# Fitting a nanobody to ubiquitin-like protein 5

An aspartate sits on a helix of ubiquitin-like protein 5, a negative charge beside an oily stretch of leucine and phenylalanine side chains. Here we follow a nanobody against that site as a script makes substitutions, comparing each mutant with the best design so far, called the reference. All structures and binding outcomes are computed predictions, and none has been tested by experiment.

The target sequence: MIEVVCNDRLGKKVRVKCNTDDTIGDLKKLIAAQTGTRWNKIVLKKWYTIFKDHVSLGDCILFLTFVKGFIYLNEIHDGMNLELYYQ

The starting nanobody: QVQLVETGGGLVQPGGSLRLSCTASGFTDDDYLMRWVRQAPGKGLEWLSGIVVPNGITTYADSVKGRFTISRDNAKNTLYLQMNSLQPDDTAVYFCAALEIEFDDDGNPQPGPDYWGQGTQVTVSS

Backbone model:
């Protein structure tokens, strides 16, 4: 179980508990349930990457680890931060 | 052409140990991520553990942390999964997978092609 913190452009935070075997699409559906928006209107991004629905959260963590080089800063423990956009 | 070949699956008694191997070939550099994923009968894919090849950083799912150890022999391009304290619910097909990192026109890293091995069966039974 990990916690993902999704920050929208208005500064609101959506916190979702999920698993590394969940996908980005699964995460969007959990966000939609909390926010009352449609899951297919949600775009999840970090830095220069928009994450596709089929990507597992475990793979997302690995990819962000490569980009950040965060071995020196410790892995993000039970959470990670994504940027939340609505279309 | 990228190839991933898993070996080391088999039958083991509860409480036993097993080491899986995945030999990678066809990559031109170290810009890729490797991981182990399993699929139990009638279930979806379960992400287990991964390693960032260029810097060796590892990550584990909570369900296997402390029991499974991912490692890599860089000289042999071989990924390992050491599995200890195996129980019947660890029975699954275990896949090795690799995600290549591509750099876009601006030089930013992006997820690239995803490659999967054929899987190796692990059965934990009395």
């Amino acid at each position: 179980m990990i916690e993902v913190v999704c920050n929208d452009r208005l500064g609101k935070k959506v916190r979702v508990k999920c698993n590394t075997d969940d996908t980005i699409g699964d995460l969007k559906k959990l966000i939609a349930a909390q926010t009352g928006t449609r899951w297919n209107k949600i775009v999840l991004k970090k830095w220069y990457t928009i994450f596709k629905d089929h990507v597992s959260l475990g793979d997302c963590i690995l990819f962000l680890t490569f980009v950040k080089g965060f071995i020196y800063l410790n892995e993000i423990h039970d959470g990670m931060n994504l940027e939340l956009y609505y279309q | 052409q990228v190839q991933l070949v898993e070996t080391g699956g088999g039958l083991v008694q509860p409480g036993g140990s097993l080491r899986l191997s995945c030999t990678a070939s066809g990559f031109t550099d170290d810009d890729y991520l490797m991981r182990w994923v399993r699929q139990a009968p009638g279930k979806g894919l379960e992400w287990l553990s991964g390693i960032v090849v260029p810097n060796g950083i590892t990550t584990y799912a909570d369900s296997v942390k402390g029991r499974f150890t991912i490692s890599r022999d860089n000289a042999k391009n071989t990924l390992y999964l050491q599995m200890n304290s195996l129980q019947p619910d660890d029975t699954a097909v275990y896949f090795c997978a690799a995600l290549e990192i591509e750099f876009d026109d601006d030089g930013n890293p992006q997820p690239g092609p995803d490659y999967w091995g054929q899987g190796t069966q692990v059965t934990v039974s009395s």

Residues are numbered sequentially along each chain, not by an antibody scheme. Substitutions are always in the nanobody, whose binding loops are CDR1, CDR2 and CDR3.

## 1. P54→L and P109→L

The first mutant, P54→L with P109→L, is predicted to bind worse than the start. In CDR2, P54 rests on target F66, while P109 in CDR3 meets target F66 and V67. The mutant cannot be placed reliably, perhaps because one or both rigid prolines help shape their loops.

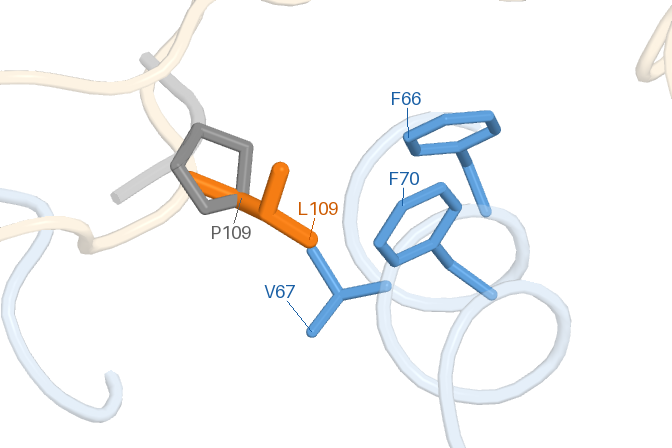
P109→L near target F66, V67 and F70, with the old side chain gray, the new one orange and target residues blue. Dashes in these pictures mark polar contacts in a single prediction; the text follows the consensus of the predictions, so the two can differ.

## 2. R35→F and G50→I

With R35→F and G50→I, predicted binding is far weaker. R35 in CDR1 forms a salt bridge with the target's aspartate, D59, and G50 in CDR2 grazes target L62. No dependable pose emerges, but phenylalanine cannot replace the charge, and isoleucine may crowd the space glycine leaves.

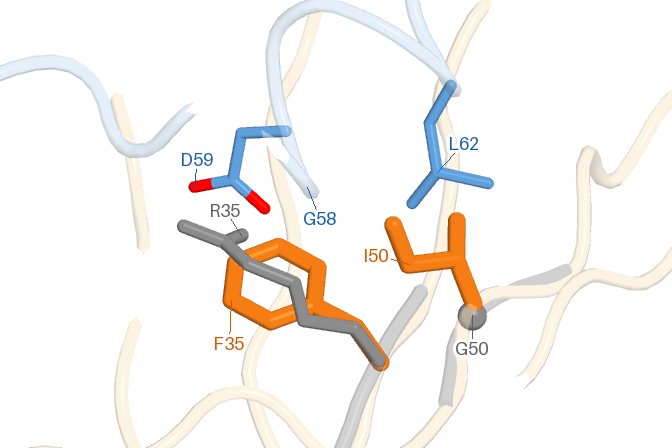
R35→F and G50→I, overlaid on the earlier pose, near target G58, D59 and L62.

## 3. P54→N and N108→H

Pairing P54→N with N108→H is predicted to be beneficial, and this mutant becomes the reference. Position 54 still lies against target F66, and position 108 in CDR3 against target Y48. Histidine's ring may suit that tyrosine, though the unchanged partners leave the gain unexplained.

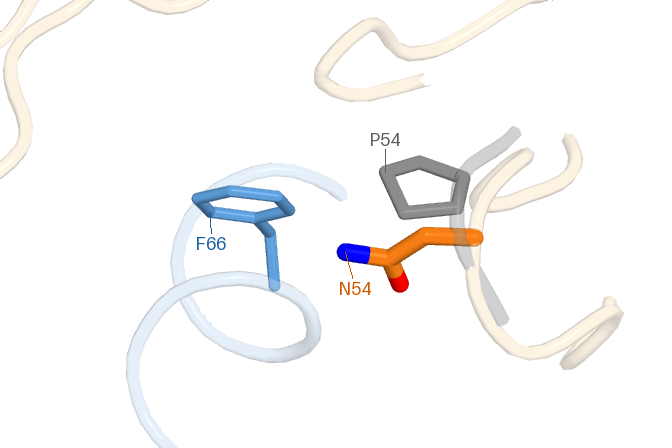
P54→N beside target F66.

## 4. D29→S and L33→F

The CDR1 substitutions D29→S and L33→F rank better, and both carry forward. Position 29 makes no lasting contact in either form. L33 touches target L62, F63 and F66, whereas F33 covers D59, L62 and F63. The broader ring plausibly fits this part of the helix better, although S29 could contribute indirectly.

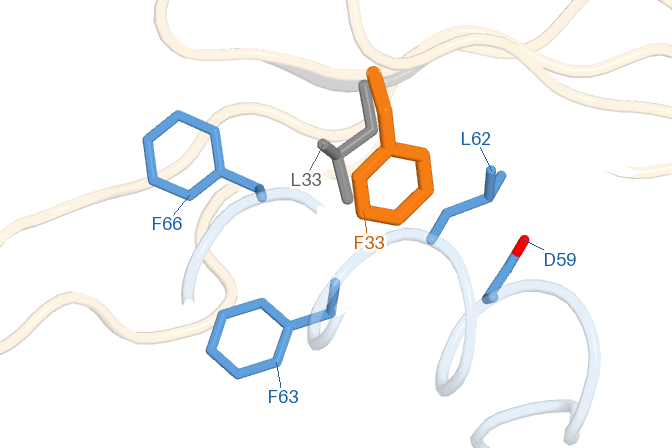
L33→F among target D59, L62, F63 and F66.

## 5. H108→I and P111→E

Together, H108→I and P111→E are predicted to destabilize the complex greatly. In the reference, H108 meets target Y48, and P111 in CDR3 sits on target T49 and F63. The mutant has no trustworthy pose; a charged glutamate beside the nonpolar F63 is one likely cost.

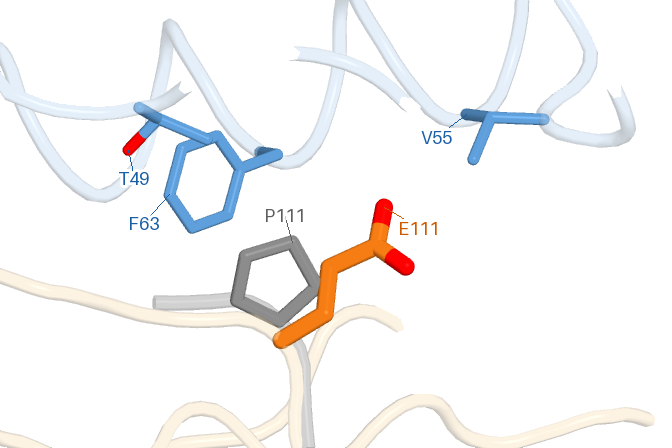
P111→E, overlaid on the earlier pose, near target T49, V55 and F63.

## 6. I101→W and P111→I

This CDR3 mutant, I101→W plus P111→I, ranks far worse. W101 keeps isoleucine's partners, target F63 and F66, while I111 retains F63 and trades target T49 for F51 and V55. Elsewhere, binder D31 leaves target F66, binder F103 leaves target F70, and binder Q110 loses its hydrogen bond to T49. The added bulk may push neighbors out of position.

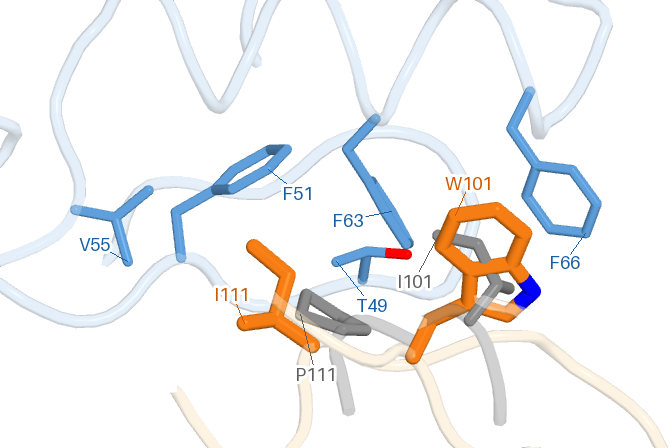
P111→I and I101→W with target T49, F51, V55, F63 and F66.

## 7. E57, K59, Y103 and L111

Predicted binding is stronger with I57→E, T59→K, F103→Y and P111→L, which all enter the reference. In CDR2, position 57 stays on target T65, and the long lysine at 59 reaches target L62 and T65 as well as threonine's partner, I61.

In CDR3, Y103 keeps target F70 but gives up F66. L111 exchanges target T49 for F51 and V55 while holding F63, a nonpolar cluster well suited to leucine. The wider reach at 59 and 111 may explain the gain, but no substitution is tested alone.

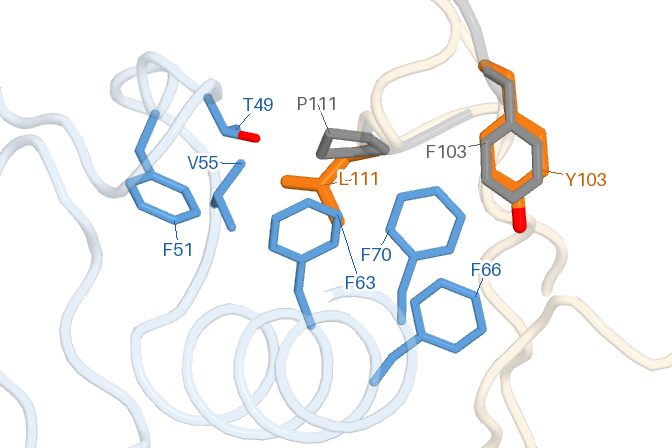
P111→L and F103→Y with target T49, F51, V55, F63, F66 and F70.

## 8. F33→N and G107→V

Combining F33→N and G107→V is predicted to be strongly deleterious. The small, polar N33 keeps target L62 but loses D59 and F63. In CDR3, G107 only brushes target F70, and valine finds no stable partner. Losing the ring at 33 seems the likelier cause.

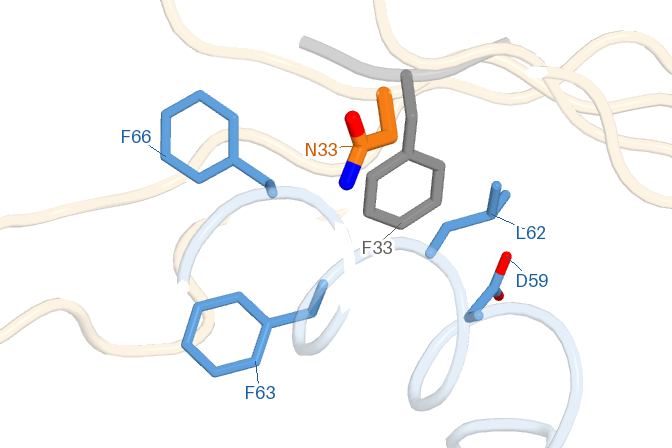
F33→N among target D59, L62, F63 and F66.

## 9. F33→A, K59→T, H108→Y and L111→P

The mutant carrying F33→A, K59→T, H108→Y and L111→P is predicted to bind far worse. A33 reaches only target L62, binder T59 only target I61, and P111 retreats from target F51 and V55 to T49. Y108 stays on target Y48. Binder P109 also loses the reference's backbone hydrogen bond to T49. The smaller side chains appear to leave the interface underfilled.

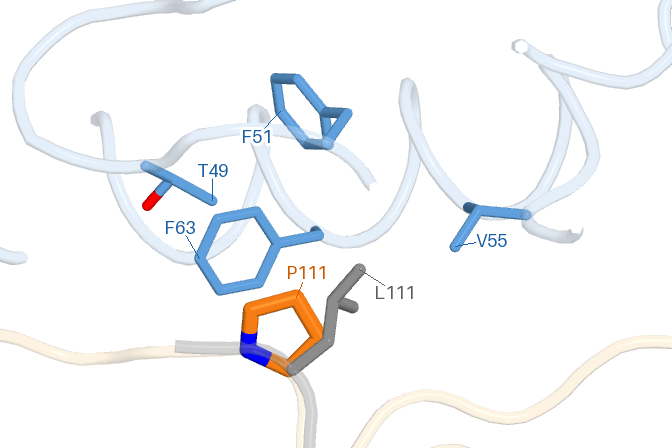
L111→P with target T49, F51, V55 and F63.

## 10. F33→Y and P109→A

After F33→Y and P109→A, predicted binding is much weaker, and no reliable pose is found. Tyrosine adds a hydroxyl to a ring that lies against target D59, L62 and F63. Alanine removes the proline ring that contacts target F63, V67 and F70. Either could be responsible.

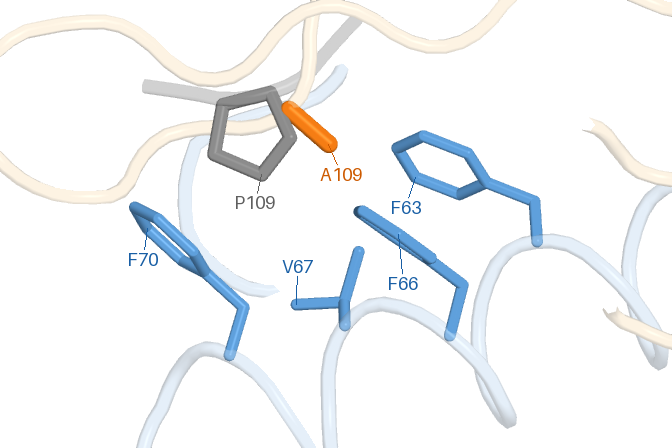
P109→A, overlaid on the earlier pose, near target F63, F66, V67 and F70.

## 11. D31→F and H108→F

Introducing D31→F and H108→F gives a mutant that ranks far worse. Position 31 in CDR1 remains on target F66, while F108 spreads from target Y48 onto the target's W47, V67, F70 and I71. Binder P109, however, loses its hydrogen bond to target T49. The extra contacts may come at the price of a displaced CDR3.

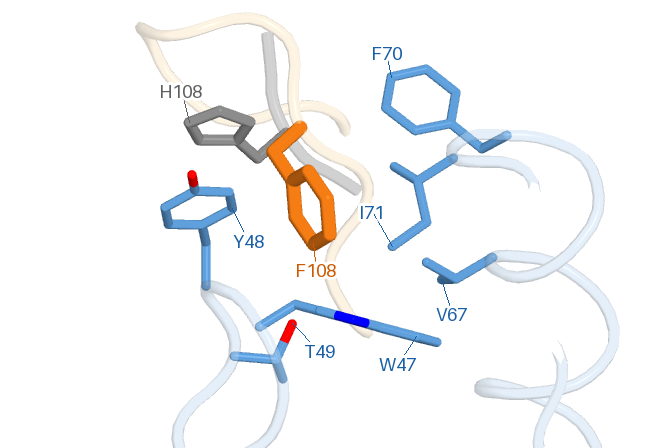
H108→F with target W47, Y48, T49, V67, F70 and I71.

## 12. F33→L, E57→I, K59→T and L111→P

Restoring starting residues through F33→L, E57→I, K59→T and L111→P is predicted to be deleterious. L33 swaps target D59 for F66, I57 keeps target T65, and binder T59 only skims target I61 and L62. P111 gives up target F51 and V55, and binder P109's hydrogen bond disappears. Looser packing is a plausible explanation.

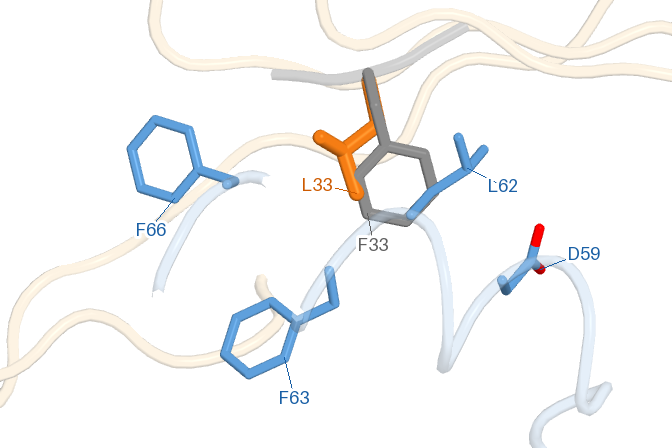
F33→L among target D59, L62, F63 and F66.

## 13. V52→Y and H108→W

V52→Y with H108→W is predicted to destabilize the complex severely. In CDR2, V52 nestles among target L62, T65 and F66, but tyrosine retains only F66. W108 covers the same enlarged patch as F108 did. Binder D31 and N54 come off F66, and binder F33 shifts onto it from target D59, suggesting that the large rings disturb the surrounding fit.

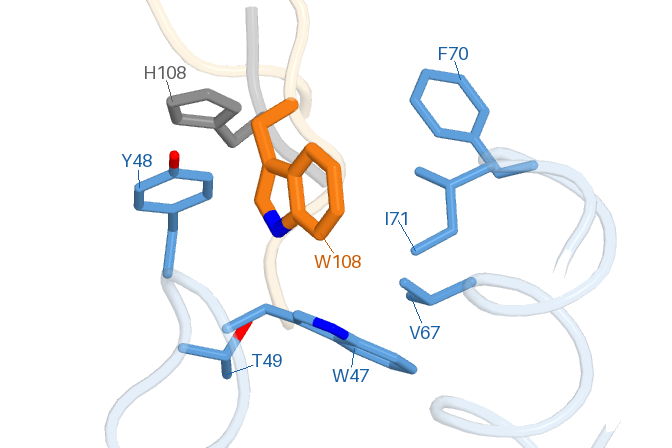
H108→W with target W47, Y48, T49, V67, F70 and I71.

## 14. F33→L and L111→P

With just F33→L and L111→P, the nanobody is predicted to bind worse. As in mutant 12, position 33 loses target D59, position 111 loses target F51 and V55, and binder P109 no longer bonds to target T49. Keeping binder E57 and K59 does not prevent the drop, so F33, L111 or both appear to matter.

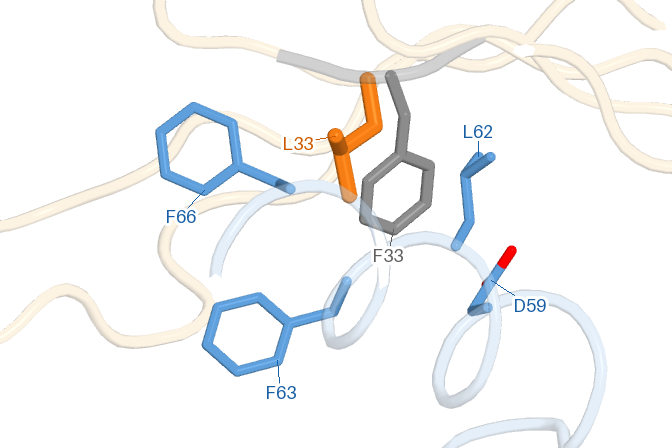
F33→L beside target D59, L62, F63 and F66.

## 15. N54→R and G107→D

The pair N54→R and G107→D is predicted to be neutral, so the reference stays. Arginine rests on target F66 as asparagine does, and D107 lacks even glycine's faint contact with target F70. Binder V52 slips off target L62 without evident net cost. Both positions seem able to accept these charges.

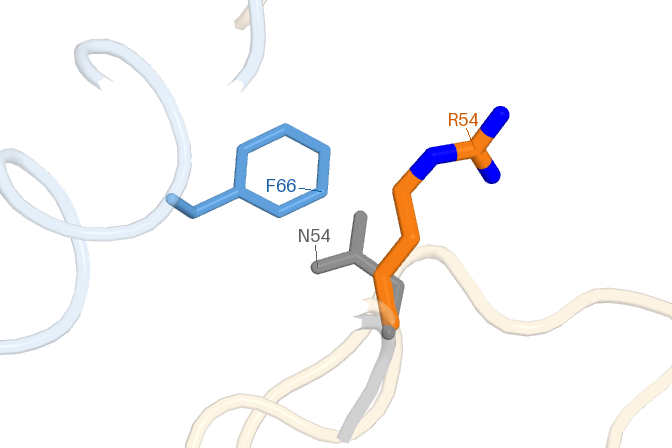
N54→R beside target F66.

## 16. D31→L, R35→G, I51→V and E57→L

A mutant with D31→L, R35→G, I51→V and E57→L ranks far worse and cannot be positioned with confidence. In the reference, D31 meets target F66, E57 meets target T65, and I51 in CDR2 just reaches target L62. Removing R35's salt bridge to target D59 is the leading suspect, as in mutant 2, though neither isolates it.

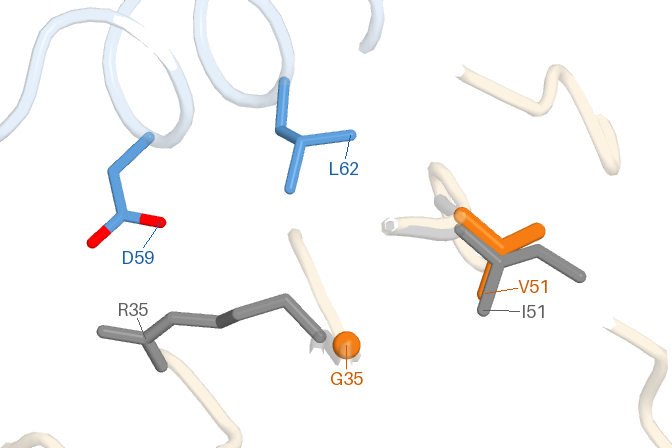
R35→G and I51→V, overlaid on the earlier pose, near target D59 and L62.

## 17. V52→T and I101→V

Predicted binding is weaker with V52→T and I101→V. T52 holds target T65 and F66 but loses L62, while the shorter V101 still touches target F63 and F66. Each substitution removes a little nonpolar surface, which this oily helix face probably rewards.

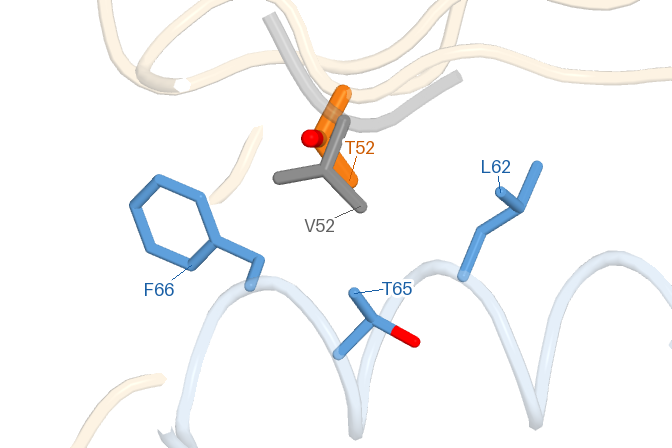
V52→T with target L62, T65 and F66.

## 18. V52→I, L99→V, I101→Y and L111→F

Taken together, V52→I, L99→V, I101→Y and L111→F are predicted to be highly deleterious. I52 loses target L62, and position 99 in CDR3 loses its light touch on target D59. Y101 and F111 keep their predecessors' partners, with F111 also reaching D59. Binder D31 leaves target F66 and binder P109's hydrogen bond breaks, possibly through overcrowding.

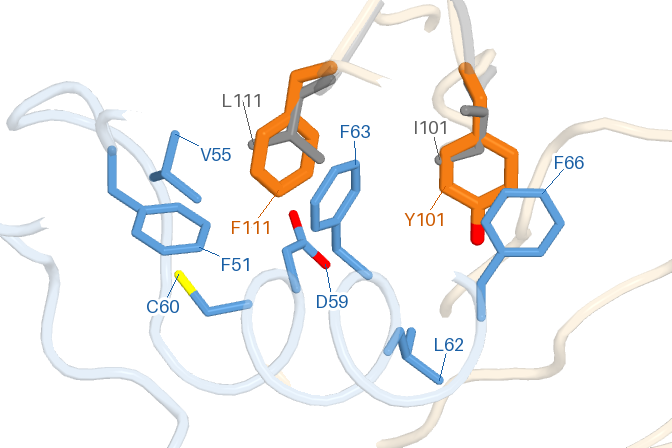
L111→F and I101→Y with target residues including F51, V55, D59, F63 and F66.

## 19. F33→Y, E57→I, I101→A and Q110→G

With F33→Y, E57→I, I101→A and Q110→G, the nanobody is predicted to bind much worse. Its pose is uncertain, so only the old contacts offer clues. Alanine trims the side chain covering target F63 and F66, and glycine replaces a glutamine that hydrogen-bonds to target T49 and the Y48 backbone. Tyrosine again alters the ring beside target L62, and isoleucine removes a charge next to target T65.

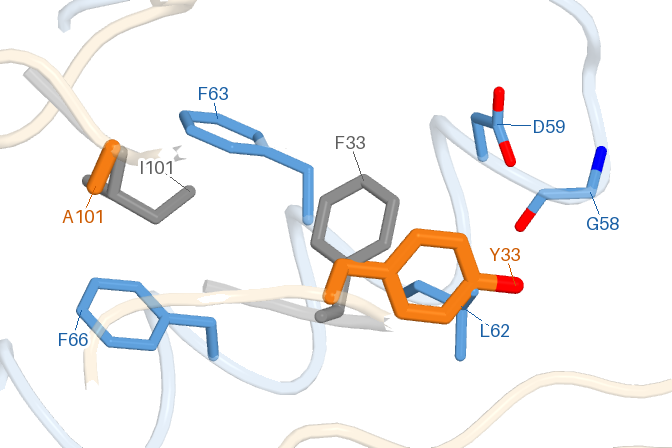
F33→Y and I101→A, overlaid on the earlier pose, near target G58, D59, L62, F63 and F66.

## What this target wants

The best design is mutant 7: QVQLVETGGGLVQPGGSLRLSCTASGFTSDDYFMRWVRQAPGKGLEWLSGIVVNNGETKYADSVKGRFTISRDNAKNTLYLQMNSLQPDDTAVYFCAALEIEYDDDGHPQLGPDYWGQGTQVTVSS

It carries D29→S, L33→F, P54→N, I57→E, T59→K, F103→Y, N108→H and P111→L. It ranks far better than the start, with a moderately confident predicted interface.

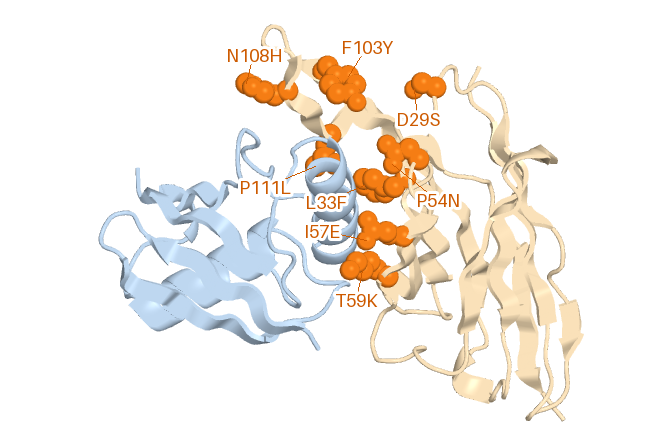
The final complex, with the target pale blue, the nanobody pale orange and side chains that differ from the start as orange spheres.

The predictions favor closely fitted nonpolar side chains over target L62, F63 and F66: phenylalanine at binder position 33, valine at 52 and isoleucine at 101. Leucine at 111 extends that cover to target F51 and V55. They also favor keeping binder R35 paired with target D59, and binder P109 and Q110 hydrogen-bonded to the target's Y48–T49 loop. The nanobody's framework W47 sits on target T20, D21, G58 and L62, but is never varied. Binder positions 54 and 57 can be polar, and a lysine at 59 fits along the helix.

Because substitutions always come in groups, individual preferences remain inferences. Still, the predictions disfavor designs that remove R35 or P109, shrink F33 or give it a hydroxyl, put glutamate at 111, or place large aromatic rings at 52, 101 or 108, even when those rings touch more of the target.